# Designing a nanobody against an AlpA family regulator

The target is an AlpA family transcriptional regulator from Acinetobacter.

Target sequence: MSSCKTHTKSNEIYQFLNKKTVCKLLRISINELREQELKDDLFPRGIKSGMSKQCGVKYRYDEIIDWHLKELARRQ

Starting nanobody, numbered sequentially along its chain: QLQLVESGGGLVQAGGSMRLSCAASGSILYYIMGWHRQAPGKQRELVAAIGPRAKVYDDSVKGRFTISRDNTKNTVYLQMNSLKVEDTAVYYCARYIPYDDGERYWGQGTQVTVSS

Here is the predicted structure of the unmutated complex.
Amino acid sequence: MSSCKTHTKSNEIYQFLNKKTVCKLLRISINELREQELKDDLFPRGIKSGMSKQCGVKYRYDEIIDWHLKELARRQ
Amino acid sequence: QLQLVESGGGLVQAGGSMRLSCAASGSILYYIMGWHRQAPGKQRELVAAIGPRAKVYDDSVKGRFTISRDNTKNTVYLQMNSLKVEDTAVYYCARYIPYDDGERYWGQGTQVTVSS
């Protein structure tokens, strides 16, 4: 069985979020997340955490938060 | 309960520099941190905000102010250069959650007065 992985750099630890958690953070539905990914080239791309279809898509927390910060600033 | 304590304010001449600090009693890791200001008779307004890596600034302070953070000290800084009289205000530190428009933690503020 393939295993899902957590990516770690030597001087940095990435926190990864599944789709459900991203949606909760951004207060959007799964369909809205998909739409956001399609319409916004700057929206963070999800990463397959393994080779299997069973391994879900993960998002870097820092990329999601930074994108959200820029989005909030743009709407001001 | 989270506490935010601003320091570093005071009186400074126009053209001068000042650095504000905001010490948090808890972790600021993974949060958006911000500096706001309120001039007499005006609404509190965003000056700068910082995420894990990205920074945003109000147009009136771009190129003059720099926001930064030290996550190991749970501290956020605002370096203010080329200060103008119109920068005079009480400066507030804030921590907020990106998706919760109503949830923010505020400091008590620090006065910045820029004299001509």

All structures and outcomes here are computed predictions, and none is confirmed by experiment.

## P52N

Problem: The starting binder, our first reference, has no reliably modelled position on the target. If P52N is made in CDR2, does predicted binding suffer?

Solution: No, it holds steady, and the reference stays. Binder N52 rests against target D62 and makes a backbone hydrogen bond to D66, with no evident benefit.

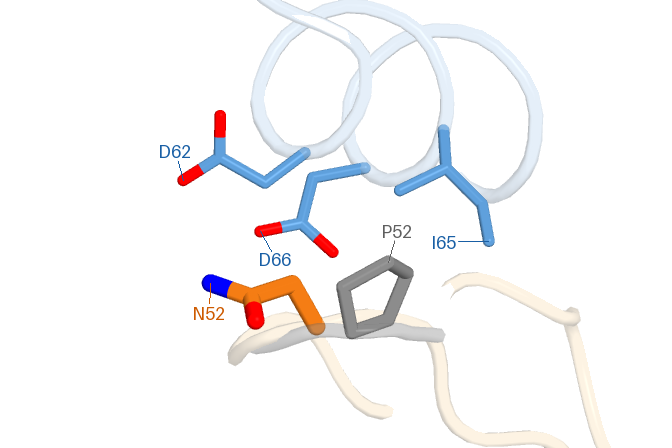
P52N beside target D62, I65 and D66, with the old side chain gray, the new one orange and target residues blue. In every panel, a dashed line is a polar contact in that particular model; the description keeps to bonds found in a majority of the models.

## Y99Q/D100E

Problem: Neither of these CDR3 residues has dependable contacts in the reference. Is the binder with Y99Q/D100E expected to be weaker or stronger?

Solution: Neither, so the reference stays. Binder Q99 only brushes target K24, L25 and R27, while E100 grazes R27. These polar side chains probably bury little surface.

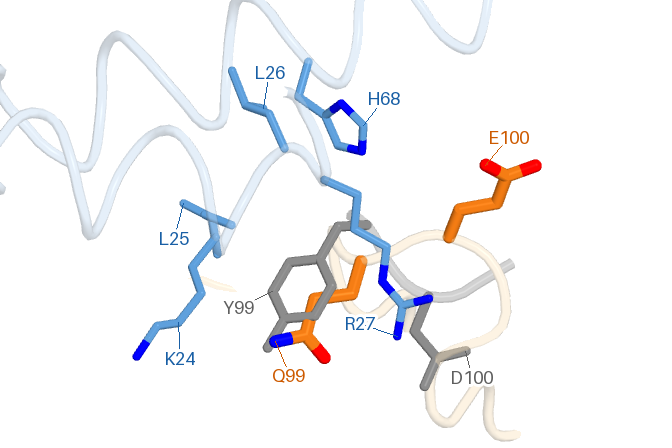
Y99Q/D100E near target K24, L25 and R27.

## Y99F

Problem: Y99F removes a hydroxyl from the same CDR3 tyrosine. Is that a help, a hindrance or neither for predicted binding?

Solution: A great help, and this variant becomes the reference. Binder F99 nestles among target L25, L26, Y61, I64, I65 and H68. This largely nonpolar patch likely welcomes a ring with no hydroxyl to strip of water.

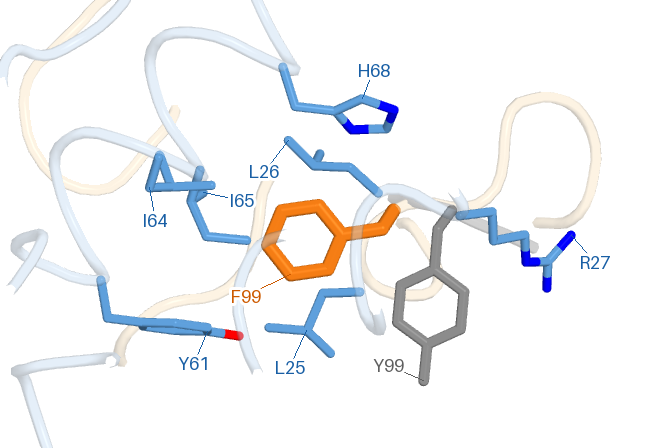
Y99F among target L25, L26, Y61, I64, I65 and H68.

## P52K/F99W

Problem: Binder P52 lies against target D62, I65 and D66, and F99 occupies its nonpolar patch. Does P52K/F99W retain, exceed or fall short of the reference's predicted binding?

Solution: It falls far short and is dropped. The binder has no dependable placement, and the two changes cannot be judged separately here.

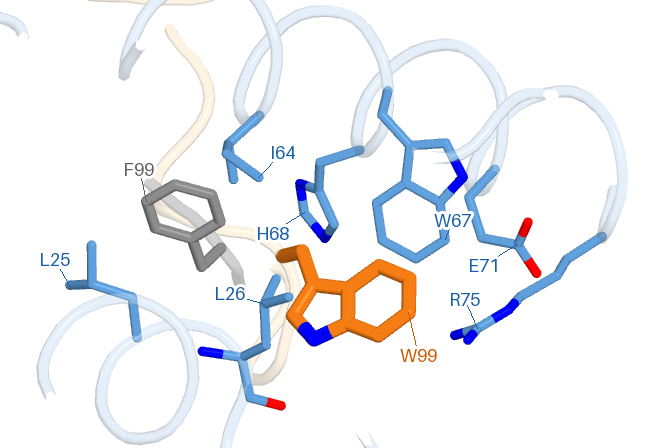
F99W from P52K/F99W, overlaid on the earlier pose near target W67, H68 and E71.

## A54K

Problem: In CDR2, A54 touches target D66 and hydrogen-bonds to it through the backbone. With A54K, would modelled binding suffer?

Solution: Yes, severely, so alanine stays. No reliable complex emerges. Although lysine could pair with aspartate, this spot may lack room for a long side chain.

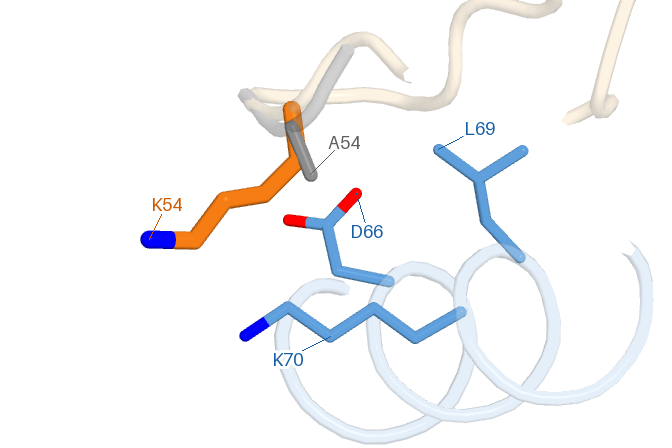
A54K beside target D66, L69 and K70.

## I97D

Problem: I97 in CDR3 makes no consistent target contact. Is predicted binding weaker or stronger with I97D?

Solution: Weaker, and the reference stands. Binder D97 finds no steady partner either, and F99 loses target L26, I64 and I65. New contacts, including a salt bridge from binder R53 to target D66, apparently do not compensate.

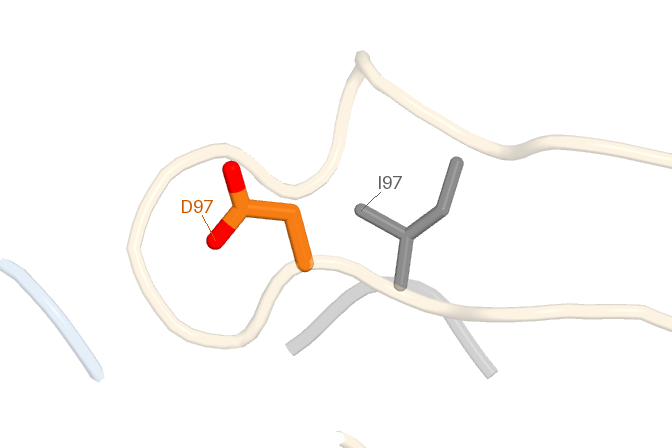
I97D, with no target residue near enough to draw.

## Y30Q/A49M

Problem: Y30 in CDR1 leans on target Y61, while A49 in CDR2 skims target L69. What is your verdict on Y30Q/A49M: help, hindrance or neither?

Solution: A predicted hindrance, so both changes are discarded. Binder M49 reaches target L69, L72 and A73, and Q30 still meets Y61. However, binder F99 loses target Y61 and binder V56 loses target K70. Either change could be responsible.

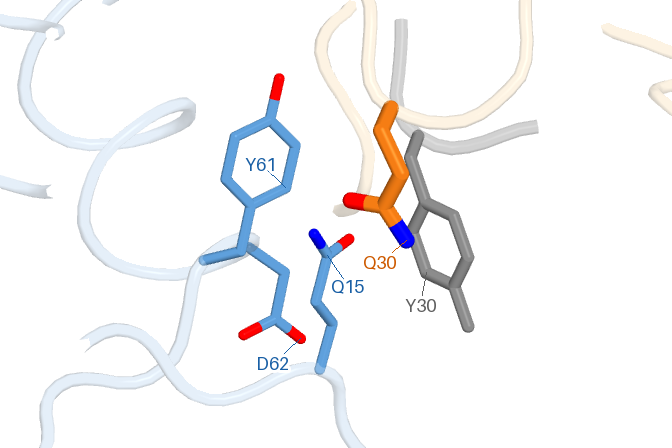
Y30Q from Y30Q/A49M, near target Q15, Y61 and D62.

## I32V/P98G

Problem: I32 in CDR1 contacts target I65 and L69, and P98 in CDR3 also touches I65. Determine whether I32V/P98G retains, exceeds or falls short of the reference's computed binding.

Solution: It exceeds it and becomes the reference. The binder shifts, setting V32 against target H68, L69 and L72, while the G98 backbone hydrogen-bonds to target H68 and the L25 backbone. Binder L29 gains target Y61, and binder Y30 gains target L17 and L25. Smaller residues may permit this new fit, though neither change is isolated.

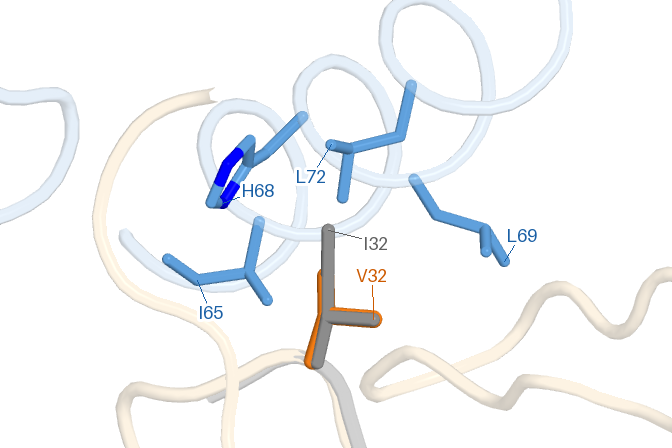
I32V from I32V/P98G near target H68, L69 and L72, with the old binder overlaid on the new pose.

## F99H

Problem: Binder F99 now sits against target W67, H68, E71, L72 and R75. If F99H is made, does predicted binding suffer?

Solution: Yes, greatly, and phenylalanine stays. The binder no longer docks convincingly. Histidine is probably too small and polar for this surface.

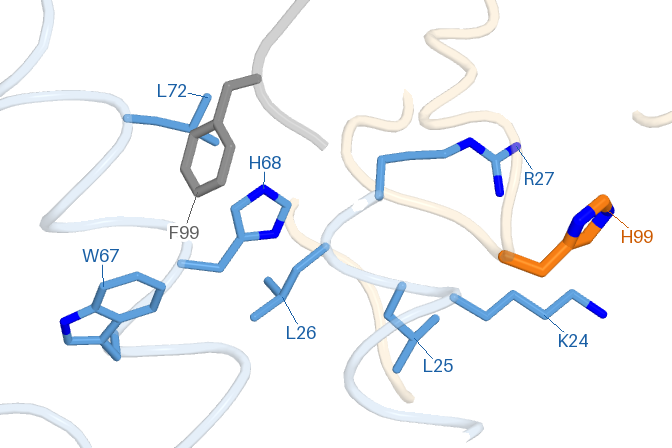
F99H overlaid on the earlier pose near target W67, H68 and L72.

## G98L

Problem: Binder G98 uses its backbone to bond with target L25 and H68. Weaker or stronger: the binder with G98L?

Solution: Much weaker in the prediction, so glycine stays. No trustworthy arrangement remains. Leucine may crowd the target or disfavor a backbone bend that glycine allows.

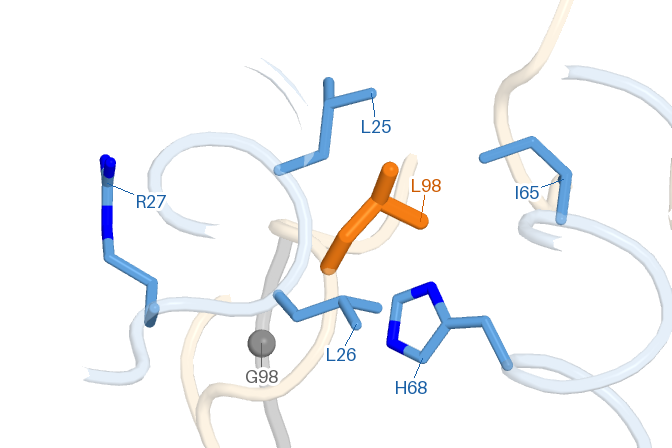
G98L overlaid on the earlier pose near target L25, R27 and H68.

## G51V

Problem: G51 in CDR2 only grazes target I65, D66 and L69. Would you call G51V a help, a hindrance or neither?

Solution: A major hindrance to predicted binding, and it is set aside. The binder's placement becomes uncertain. A branched side chain may distort CDR2, so light contact need not mean spare room.

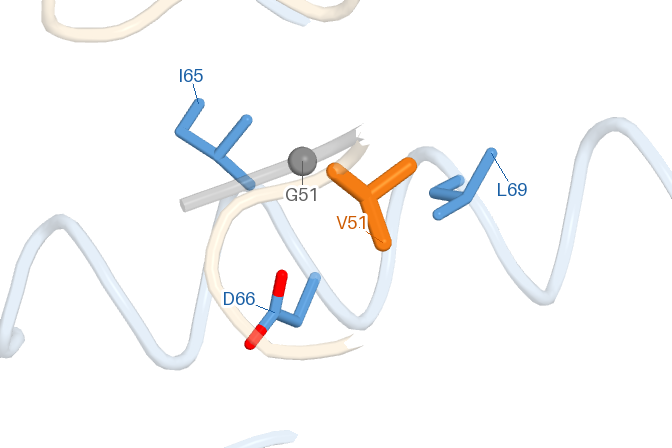
G51V overlaid on the earlier pose near target I65, D66 and L69.

## R104M

Problem: R104 in CDR3 lightly touches target L72. Does R104M match, exceed or fall short of the reference's modelled binding?

Solution: It falls far short, so arginine stays. Binder M104 has no lasting contact, and G98 loses its backbone bond to target L25. These small differences do not explain so large a drop.

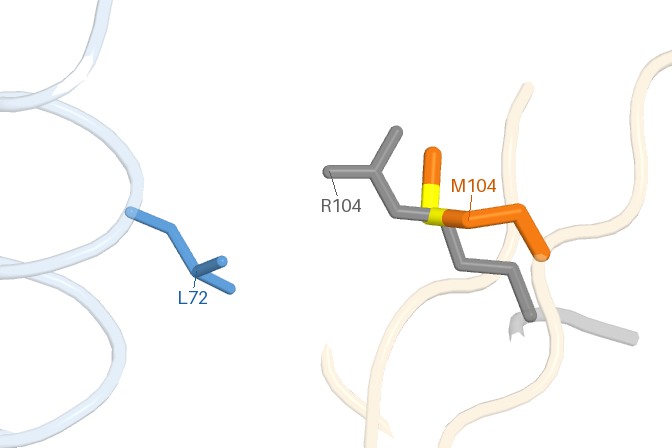
R104M beside target L72.

## F99A

Problem: Binder F99 lays its ring along the target helix from W67 to R75. Would expected binding suffer with F99A?

Solution: Yes, sharply, and the reference is unchanged. No convincing complex forms, presumably because a methyl group cannot cover the surface that the ring does.

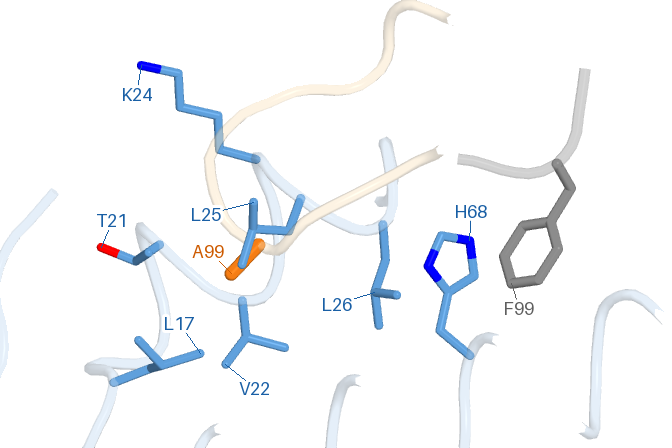
F99A overlaid on the earlier pose near target L25, L26 and H68.

## I97D in the shifted pose

Problem: In the current reference, binder I97 rests on target R27. Is predicted binding weaker or stronger with I97D here?

Solution: Stronger, and this variant becomes the reference. Binder D97 keeps that contact and adds a salt bridge to R27, although G98 loses its backbone bond to target L25. The same change hurts in the earlier pose, plausibly because its charge has no partner there.

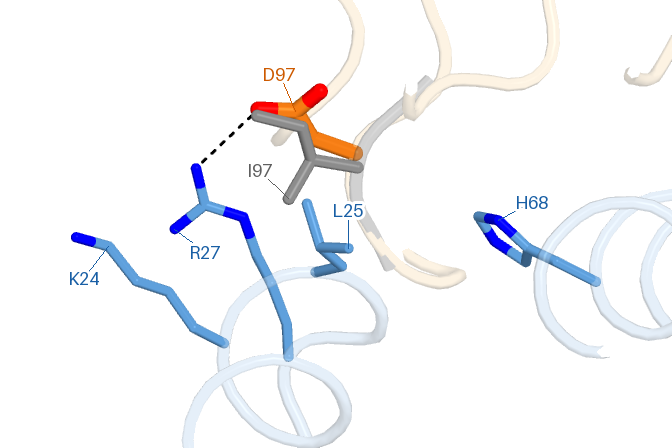
I97D near target K24, L25, R27 and H68.

## G102P/E103D

Problem: In CDR3, G102 has no regular target contact, while E103 touches target R27 and forms a salt bridge with it. Is G102P/E103D a help, a hindrance or neither?

Solution: A large predicted hindrance, and neither change is kept. Neither new residue holds onto the target. Proline may constrain the loop, or aspartate may be too short, but their effects are not separated.

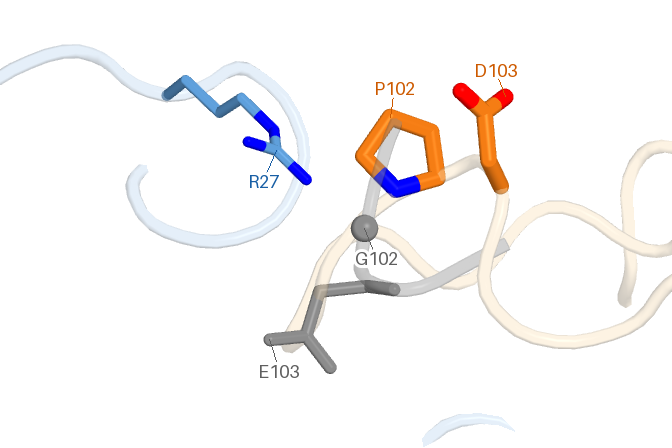
G102P/E103D near target R27, with the old binder overlaid on the new pose.

## Y96S

Problem: Y96 in CDR3 presses against target L72. Decide whether Y96S retains, exceeds or falls short of the reference's predicted binding.

Solution: It falls far short, so tyrosine stays. The binder lacks a settled position. The ring probably covers target L72 and may also brace CDR3.

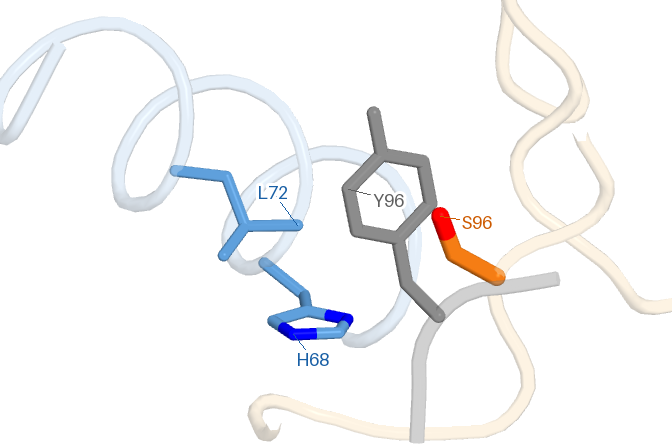
Y96S beside target H68 and L72.

## E103Q

Problem: Binder E103 forms a salt bridge with target R27. If E103Q removes the charge but keeps the length, does computed binding suffer?

Solution: No, it holds steady, and the reference stays. Binder Q103 merely brushes R27, so this bridge seems dispensable, perhaps because binder D97 also pairs with that arginine. Losing the bridge is therefore unlikely to explain G102P/E103D alone.

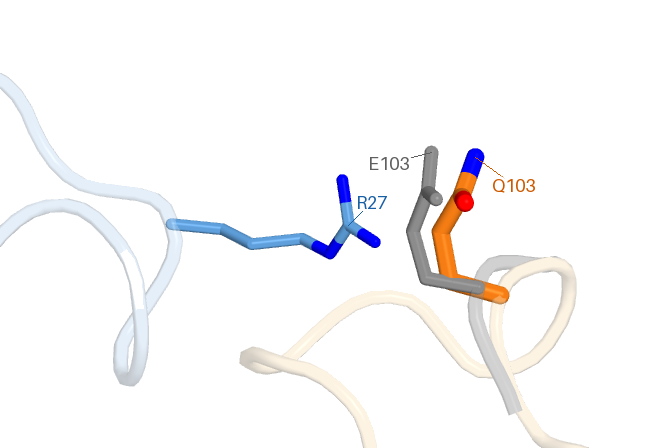
E103Q beside target R27.

## F99W

Problem: Binder F99 contacts target W67, H68, E71, L72 and R75. Is the binder with F99W alone predicted to be weaker or stronger?

Solution: Neither, and phenylalanine is kept. Binder W99 preserves those contacts and hydrogen-bonds to the target L26 backbone. Binder D97 gains a backbone hydrogen bond to target R27, while binder E103 lets go of it. Either large, mostly nonpolar ring seems to suit this pose.

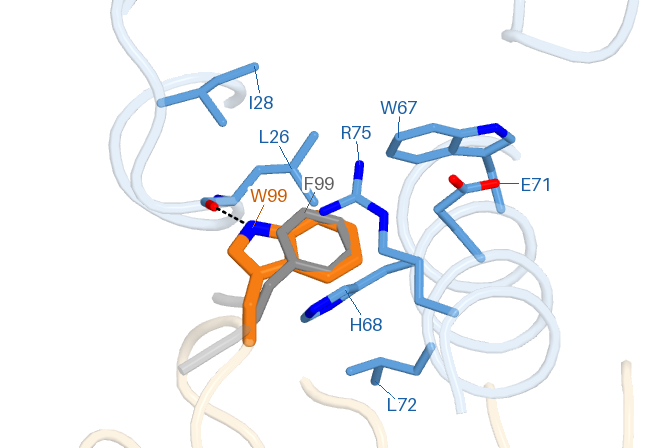
F99W among target L26, W67, H68, E71, L72 and R75.

## What this target wants from a binder

The best design overall carries I32V/I97D/P98G/Y99F. Its interface is confidently modelled, and its predicted binding is far better than the starting nanobody's.

Final sequence: QLQLVESGGGLVQAGGSMRLSCAASGSILYYVMGWHRQAPGKQRELVAAIGPRAKVYDDSVKGRFTISRDNTKNTVYLQMNSLKVEDTAVYYCARYDGFDDGERYWGQGTQVTVSS

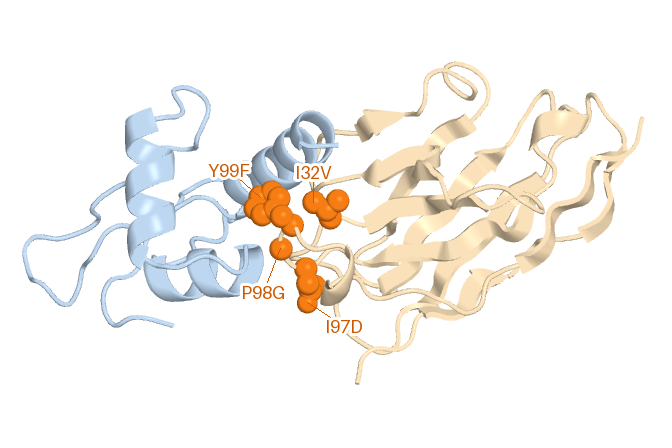
The whole final complex, with the target pale blue, the binder pale orange and side chains that differ from the start as orange spheres.

The predictions favor nonpolar cover for the target helix around H68, L69 and L72, supplied by binder V32, V56, Y96 and F99. Position 99 does best with phenylalanine or, in the final pose, tryptophan. Valine at 32 and glycine at 98 are favored as a pair. Nearby, binder L29, Y30 and Y31 cover the patch around target L25 and Y61.

Charge appears useful where it meets a partner. Binder D97 pairs with target R27, and binder R53 with target D62 and D66, whereas binder position 103 tolerates neutral glutamine.

The predictions argue against bulk at binder G51, A54 and G98, against small or polar replacements for the rings at 96 and 99, and against R104M, Y30Q/A49M and G102P/E103D. They also favor revisiting a change after the pose shifts, since the same side chain can then meet different neighbors.